User: What is the target, and what is its binding site like?

Target sequence: MASILSTYSISYKGLKLGAHSFDFDIQNDFFSEFPESEIKEGSLTAKVLMNKQNNLLEFDIVIKGKVKVTCDRCMEQFFLPMEYKGLLVAKIGNEHFDDQADIIFLTDDDHEVNLAQYLYESIHLSLPLKRYHGLNGTSVENCDQEMLNFIKFEDDKPTGVDPVWQALKNLLNDNN

Starting minibinder sequence: NAEEDAAAERAERRRAARILARLAGMGGSERSLSLLAWFLMREIRLAGRERLVRRLQRRRRQRRGQRQQ

This is the structural model for those sequences.
Amino acid sequence: MASILSTYSISYKGLKLGAHSFDFDIQNDFFSEFPESEIKEGSLTAKVLMNKQNNLLEFDIVIKGKVKVTCDRCMEQFFLPMEYKGLLVAKIGNEHFDDQADIIFLTDDDHEVNLAQYLYESIHLSLPLKRYHGLNGTSVENCDQEMLNFIKFEDDKPTGVDPVWQALKNLLNDNN
Amino acid sequence: NAEEDAAAERAERRRAARILARLAGMGGSERSLSLLAWFLMREIRLAGRERLVRRLQRRRRQRRGQRQQ
Repeated sequence: MASILSTYSISYKGLKLGAHSFDFDIQNDFFSEFPESEIKEGSLTAKVLMNKQNNLLEFDIVIKGKVKVTCDRCMEQFFLPMEYKGLLVAKIGNEHFDDQADIIFLTDDDHEVNLAQYLYESIHLSLPLKRYHGLNGTSVENCDQEMLNFIKFEDDKPTGVDPVWQALKNLLNDNN
Repeated sequence: NAEEDAAAERAERRRAARILARLAGMGGSERSLSLLAWFLMREIRLAGRERLVRRLQRRRRQRRGQRQQ
């Protein structure tokens, strides 16, 4: 069967010059096609405004939705809302262009353009490197407090009875 | 500042690796093993994200700066 990624194509060659709009749904089966990514689940919409010109396609792309990420503080997963906006340019048969946009190269024989790789890259580049409950309006109440307590180092006066905990506390202190 | 944050994260990862090695050598309680798993999973996840983001950023810059072969 054809890959789900093939559904993220625009057949541009038969379209009139000017503006055209497309919507794509990005769901779990999209992410399954990119196994190197830790993102396995999401629900997003990509809204694409294509401006077709003689040797050029301009795409204004907005991605909105949520992806399931692991909280780096408590290790529990949650859906993180995200938004991406970008400009993509596809050049037809010409290598020179304005290099402020991302670029795809097409030949005169091409009749469609596939956006799947661009959408995948855009989702990852829009996410923060560190991800934790509370980002983008999510609730901090869903953070697992039991795990946070395991990693919390509190002043234990007078202590020194548990050598494993004392050694861990000392090693995590920068003056060790 | 992104470079200072990255350096601090690498230093924290090296410190975490020393902690994990010490915990493994001391023979762990259930709590010590849970901390070990937490540090390992966190470090693996952060390193993977950093590698992926750097690769995607490089790919986009190369497409802008290079002619098609």

Model: The target is a DUF177 domain-containing protein from Bacteroidales. Its site includes a helix bearing Glu121 and Leu125, acidic residues such as Glu38, Asp72 and Asp102, and a largely hydrophobic helical stretch from Pro163 to Leu172. The starting binder meets it mainly through the second of its helices. All structures and binding effects here are computed, with no experimental measurement behind them.

User: How do the binder substitutions Val53→Phe and Gln68→Arg together alter the interaction?

Model: They leave the predicted interaction about the same. In helix 2, Val53 only grazes target His124 and Leu125, whereas Phe53 rests against target Leu125 and Leu129 in a shifted pose. Binder position 68 makes no lasting contact either way. The starting design remains the baseline.

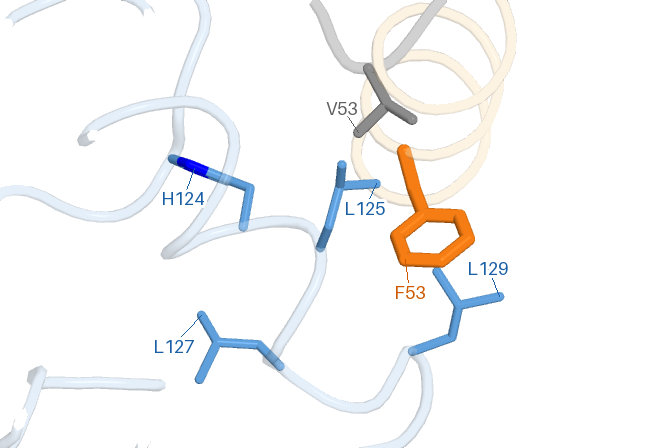
Val53→Phe is shown with the old side chain gray, the new one orange, and target His124, Leu125, Leu127 and Leu129 blue. The close-ups each come from a single predicted structure, whose polar contacts are dashed; only those that persist from model to model count as bonds in the text.

User: Does Arg15→Asn improve binding?

Model: No, it is predicted to be roughly neutral. Arg15, in helix 1, just brushes target Leu171, and Asn15 has no consistent partner. The pose shifts, but there seems to be little to lose here.

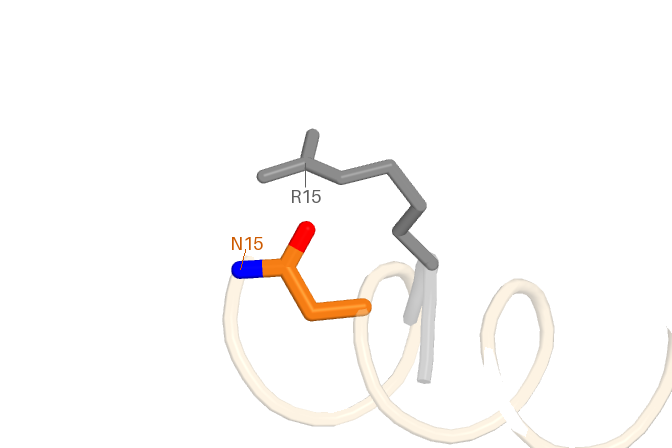
Arg15→Asn is shown with the old binder laid onto the new pose and no target residue near enough to draw.

User: In what direction, if any, would Arg15→Tyr move binding?

Model: Predicted binding stays put. Tyr15 trades the faint contact with target Leu171 for one with target Arg73. As the pose shifts, binder Glu12 reaches target Lys130, while binder Arg59 loses its salt bridge to target Glu121. The gains and losses may cancel.

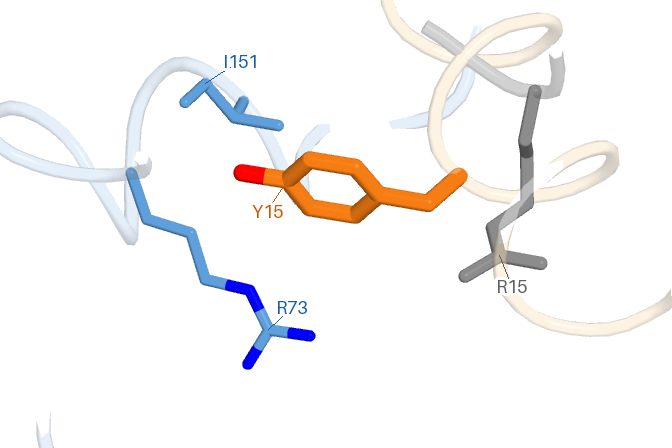
Arg15→Tyr is shown in the new pose beside target Arg73 and Ile151.

User: How does Arg60→Lys alter the interaction?

Model: The predicted interaction is greatly diminished. Arg60, in helix 2, forms salt bridges with target Asp102 and Glu121, and hydrogen bonds with target Tyr84, Ser122 and the Tyr118 backbone. The lysine variant cannot be placed reliably. Since lysine keeps the charge, this pocket probably needs arginine's broad guanidinium group, which donates hydrogen bonds in several directions.

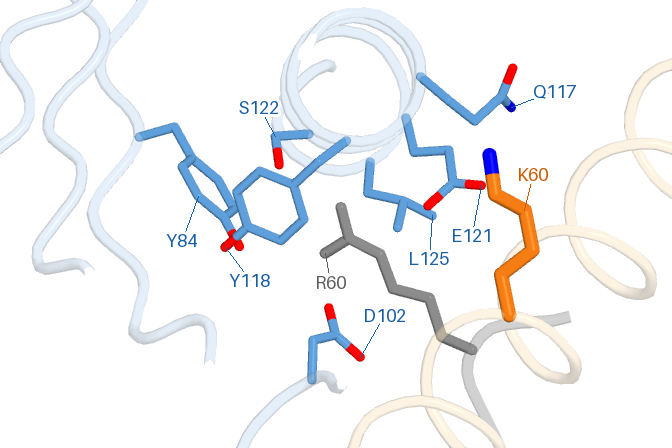
Arg60→Lys is laid onto the baseline pose among target Tyr84, Asp102, Tyr118, Glu121 and Ser122.

User: Does Leu56→Gln improve binding?

Model: No, it makes predicted binding worse. Leu56, a turn from Arg60 on the binder, nestles against target Glu121, His124 and Leu125. No dependable pose emerges with glutamine, whose polar amide likely suits this spot less than a nonpolar side chain does.

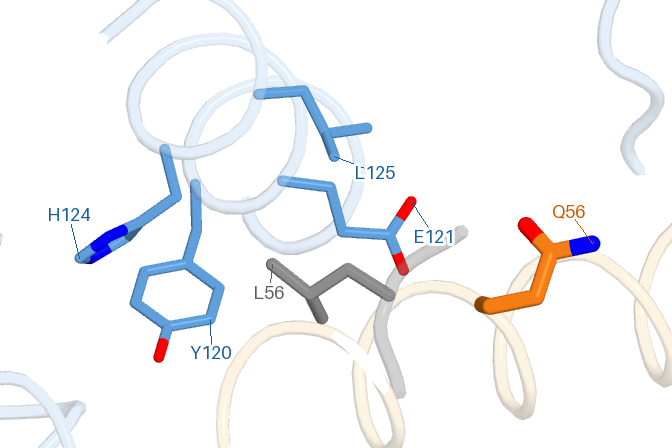
Leu56→Gln is laid onto the baseline pose beside target Tyr120, Glu121, His124 and Leu125.

User: Which way, if any, would Arg64→Leu move binding?

Model: It is expected to stay about level. Arg64, late in helix 2, contacts target Ala101 and forms a salt bridge with target Asp102. Leu64 only skims target Asp99 and Ala101, and the shifted pose brings binder Leu36 against target Leu168. That salt bridge appears dispensable.

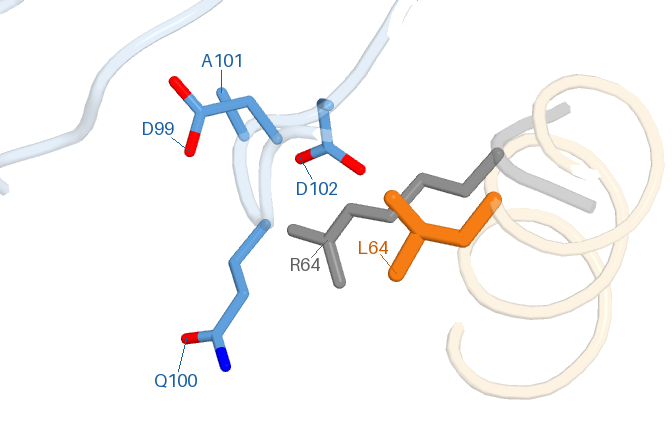
Arg64→Leu is shown near target Asp99, Gln100, Ala101 and Asp102.

User: How do Arg15→Met and Arg59→Tyr together alter the interaction?

Model: The predicted interaction is sharply diminished. The variant gives up the salt bridge from Arg59, in helix 2, to target Glu121, and its placement is uncertain. Because position 15 tolerates other substitutions, Tyr59 is the likelier cause, though it is not tested alone. The Arg15→Tyr variant loses the same bridge harmlessly, so the bulky ring at 59 may matter more than the missing bridge.

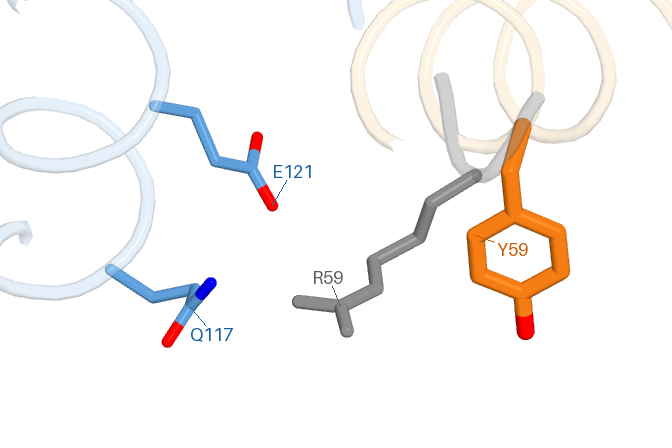
Arg59→Tyr is laid onto the baseline pose beside target Gln117 and Glu121.

User: Do Phe39→Met and Arg45→Leu together improve binding?

Model: Yes, predicted binding improves, and this variant becomes the baseline. Both positions lie in helix 2. Phe39 leans on target Leu172, while Met39 has no settled contact here. Arg45 touches target Glu38, Thr70 and Met75 and pairs with target Asp72, whereas Leu45 lies against Thr70 and Asp72.

In the shifted pose, binder Arg42 gains a salt bridge to target Asp72, despite nearing the positive target Lys130, and binder Val53 meets target Leu129. This rearrangement may explain the gain, but neither substitution can be credited alone.

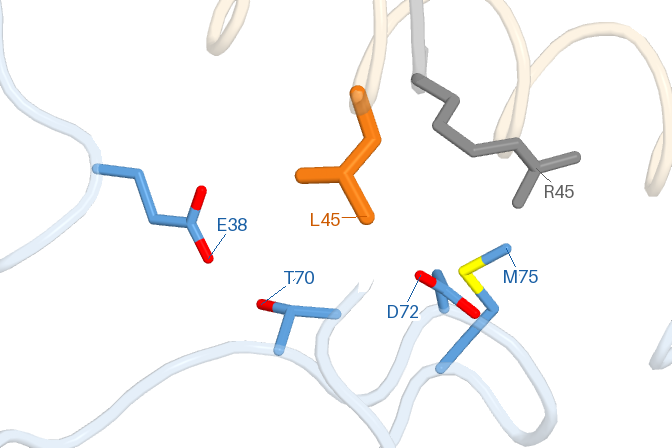
Arg45→Leu is shown in the new pose with target Glu38, Thr70, Asp72 and Met75.

User: In what direction, if any, would Arg49→Ala move binding?

Model: Downward, by prediction. Arg49, in helix 2, forms salt bridges with target Glu38 and Asp72 and hydrogen bonds with the backbone of target Thr70 and Leu129. Ala49 merely rests against Asp72, and the binder adopts a different pose. The long, charged side chain probably anchors it here.

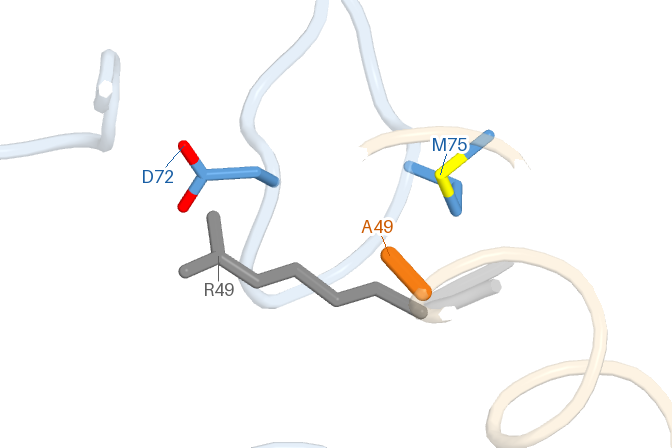
Arg49→Ala is shown in the new pose near target Asp72 and Met75.

User: How does Gly28→Phe alter the interaction?

Model: The predicted interaction is enhanced, and Phe28 joins the baseline. Gly28, in a binder loop, has no regular contact, whereas the phenylalanine ring settles onto target Pro163 and Val164. Covering this hydrophobic patch is the likely benefit.

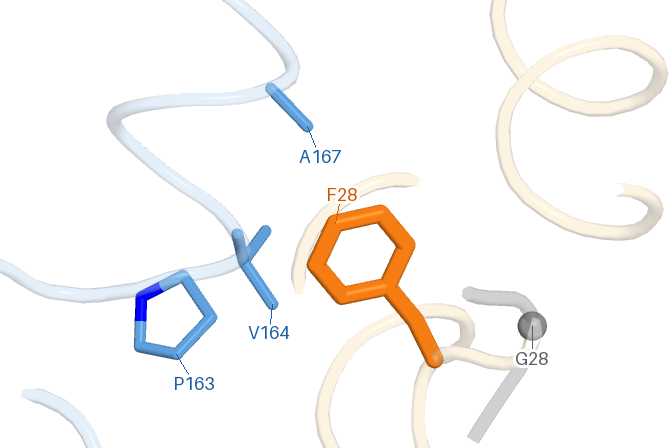
Gly28→Phe is shown in the new pose with target Pro163, Val164 and Ala167.

User: Does Leu56→Phe improve binding?

Model: No, it makes predicted binding far worse. Leu56 fits among target Tyr120, Glu121, His124 and Leu125. Phe56 ends up against target Glu146, Met147 and Phe150, in a different pose. Taken with the glutamine result, this suggests that the original niche selects for size and shape as well as hydrophobicity.

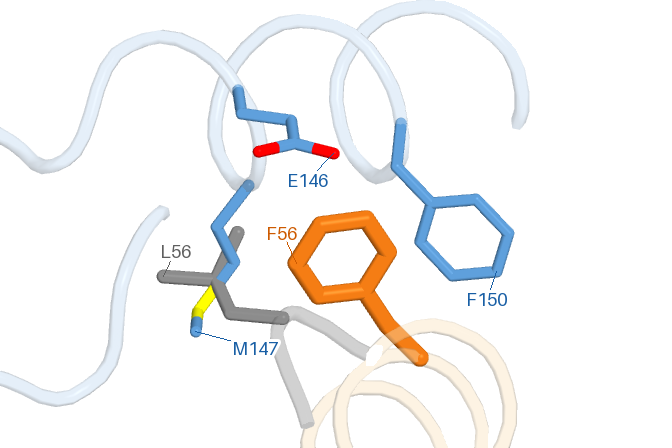
Leu56→Phe is shown in the new pose with target Glu146, Met147 and Phe150.

User: Which way, if any, would Leu45→Lys move binding?

Model: Predicted binding moves downward. Leu45 sits against target Thr70 and Asp72, while Lys45 only grazes target Glu38, Thr70 and Met75. Binder Arg42 loses its salt bridge and backbone hydrogen bond to target Asp72, and binder Trp38 loses its hydrogen bond to the target Arg73 backbone. A positive charge at 45 may interfere with nearby Arg42, which also lacks that bridge when position 45 is arginine.

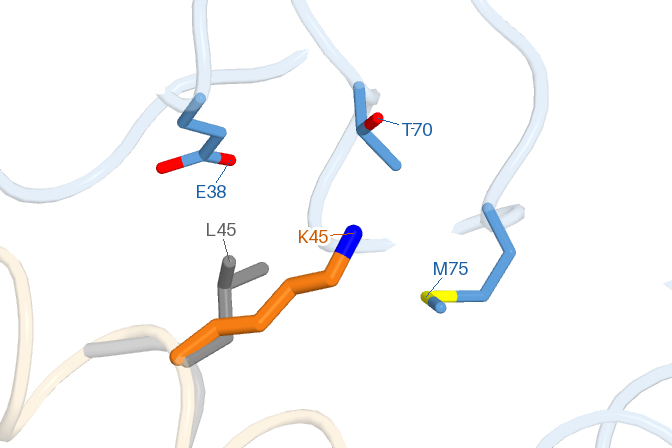
Leu45→Lys is shown in the new pose near target Glu38, Thr70 and Met75.

User: How do Ile19→Arg and Leu46→Lys together alter the interaction?

Model: The computed interaction is much diminished. Ile19, in helix 1, contacts target Leu171, and Leu46, in helix 2, lies against target Asp72 and Lys130. The variant has no trustworthy pose. A charge beside Leu171 or a like charge beside Lys130 could each be costly, but their effects cannot be separated.

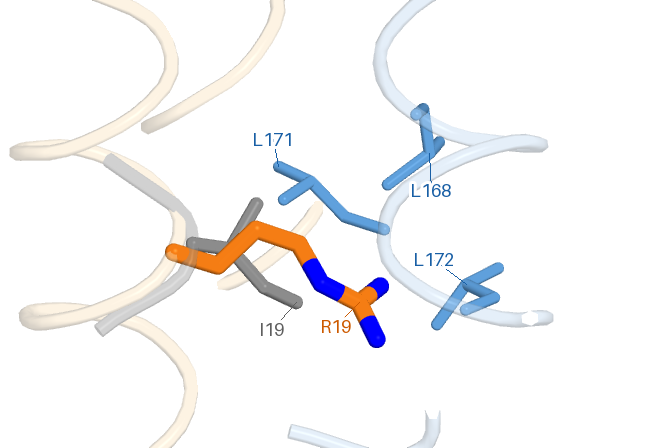
Ile19→Arg is laid onto the baseline pose beside target Leu168, Leu171 and Leu172.

User: Does Leu36→Ala improve binding?

Model: Yes, according to the prediction, so Ala36 is carried forward. Leu36, in helix 2, presses on target Leu168, while alanine only brushes target Val164, Trp165 and Leu168. Binder Arg15 and Ile19 now reach target Leu172, although binder Trp38 loses touch with target Met147. The smaller side chain may let the target helix settle closer to the binder's helix 1.

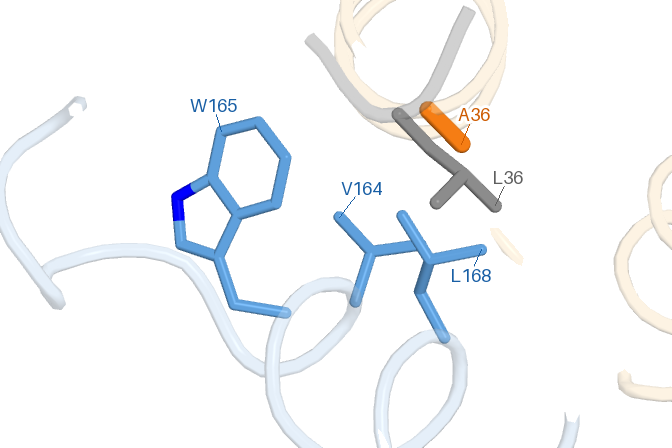
Leu36→Ala is shown with target Val164, Trp165 and Leu168.

User: In what direction, if any, would Arg15→Gln with Leu23→Ile move binding?

Model: Downward, in the prediction. Baseline Arg15 hydrogen-bonds to the backbone of target Leu172 and Asp174, whereas Gln15 scarcely reaches target Asn175. Also in helix 1, Leu23 covers target Val164, Ala167 and Leu171, while Ile23 meets target Leu168 and Leu171. Binder Arg22 loses its salt bridge to target Asp174, and binder Arg31 and Ser32 lose their polar links to target Asp162. Isoleucine's branching near the backbone may disturb the fit, but this pair does not isolate it.

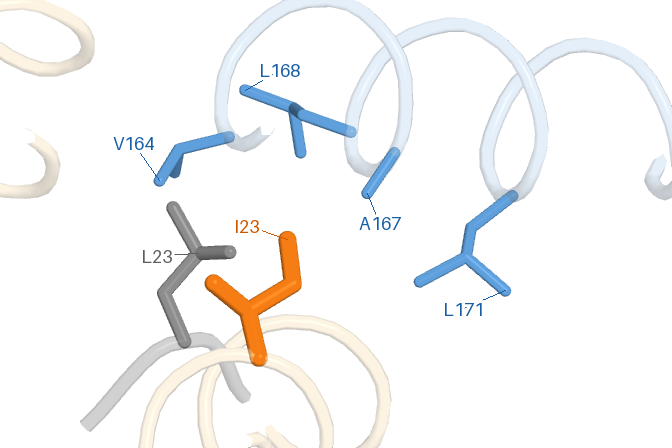
Leu23→Ile is shown with target Val164, Ala167, Leu168 and Leu171.

User: How do Leu23→Val and Arg60→Thr together alter the interaction?

Model: The predicted interaction is severely diminished. The binder takes a different pose in which neither new residue holds a contact. Leu23's hydrophobic contacts disappear, as does Arg60's network with target Asp102, Tyr118, Glu121 and Ser122. The lysine result suggests that losing Arg60 could suffice, though Val23 may contribute.

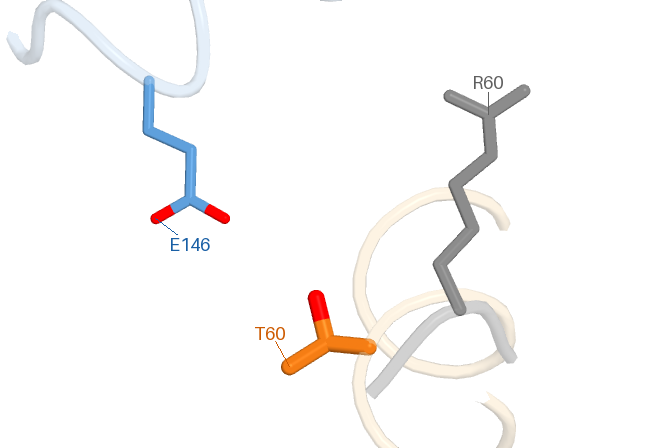
Arg60→Thr is shown in the new pose near target Glu146.

User: Does Arg15→Glu improve binding?

Model: No, it is predicted to be roughly neutral, and the baseline stands. Glu15 gives up the hydrogen bonds to the backbone of target Leu172 and Asp174 and only skims target Asn175. Salt bridges from binder Arg31 and Arg42 to target Asp162 and Asp156, respectively, also go, while binder Trp38 regains target Met147. The contacts do not explain why these losses cost so little.

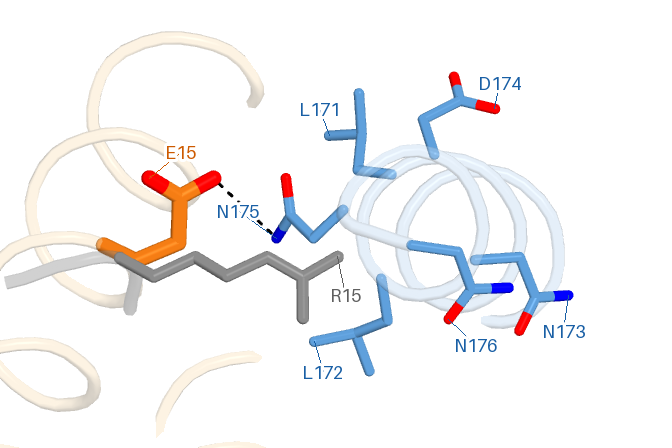
Arg15→Glu is shown beside the target stretch from Leu171 to Asn176.

User: Which design is best overall?

Model: The one carrying Gly28→Phe, Leu36→Ala, Phe39→Met and Arg45→Leu. It is predicted to bind far better than the starting design, and its interface is modelled with confidence.

Its sequence is: NAEEDAAAERAERRRAARILARLAGMGFSERSLSLAAWMLMREILLAGRERLVRRLQRRRRQRRGQRQQ

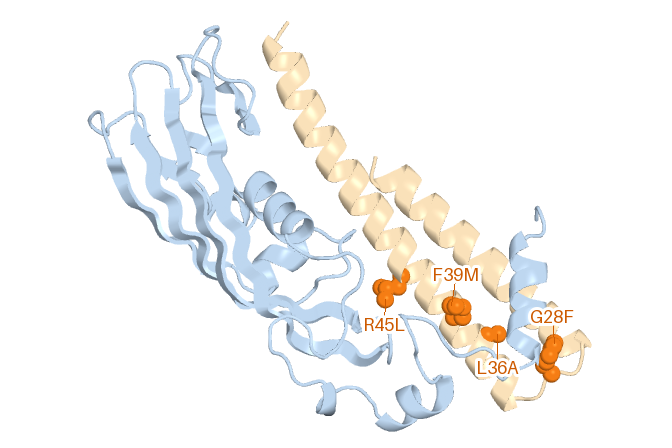
The whole complex shows the target in pale blue and the binder in pale orange, with side chains that differ from the start as orange spheres.

User: What does this target want from a binder?

Model: The predictions favor arginine at binder positions 49 and 60, where it combines salt bridges with hydrogen bonds, Arg49 around target Glu38 and Asp72, and Arg60 around target Asp102 and Glu121. They favor leucine at binder position 56, against the target's Leu125 helix, and at 45, where it appears to leave binder Arg42 free to engage target Asp72.

Along the target's hydrophobic stretch from Pro163 to Leu172, they favor an aromatic ring at binder position 28 and a small side chain at 36. Binder Ile19, Leu23 and, elsewhere, Leu46 and Arg59 look worth keeping, though that evidence comes from paired substitutions. Binder Leu35, Trp38 and Met39 also make hydrophobic contacts in the best design, but their individual contributions are unknown. Binder positions 15 and 64 tolerate change, as 53 and 68 do when changed together.

The predictions argue against shortening Arg49, replacing Arg60 even with lysine, putting a polar or bulkier residue at 56, or placing a positive charge at 45.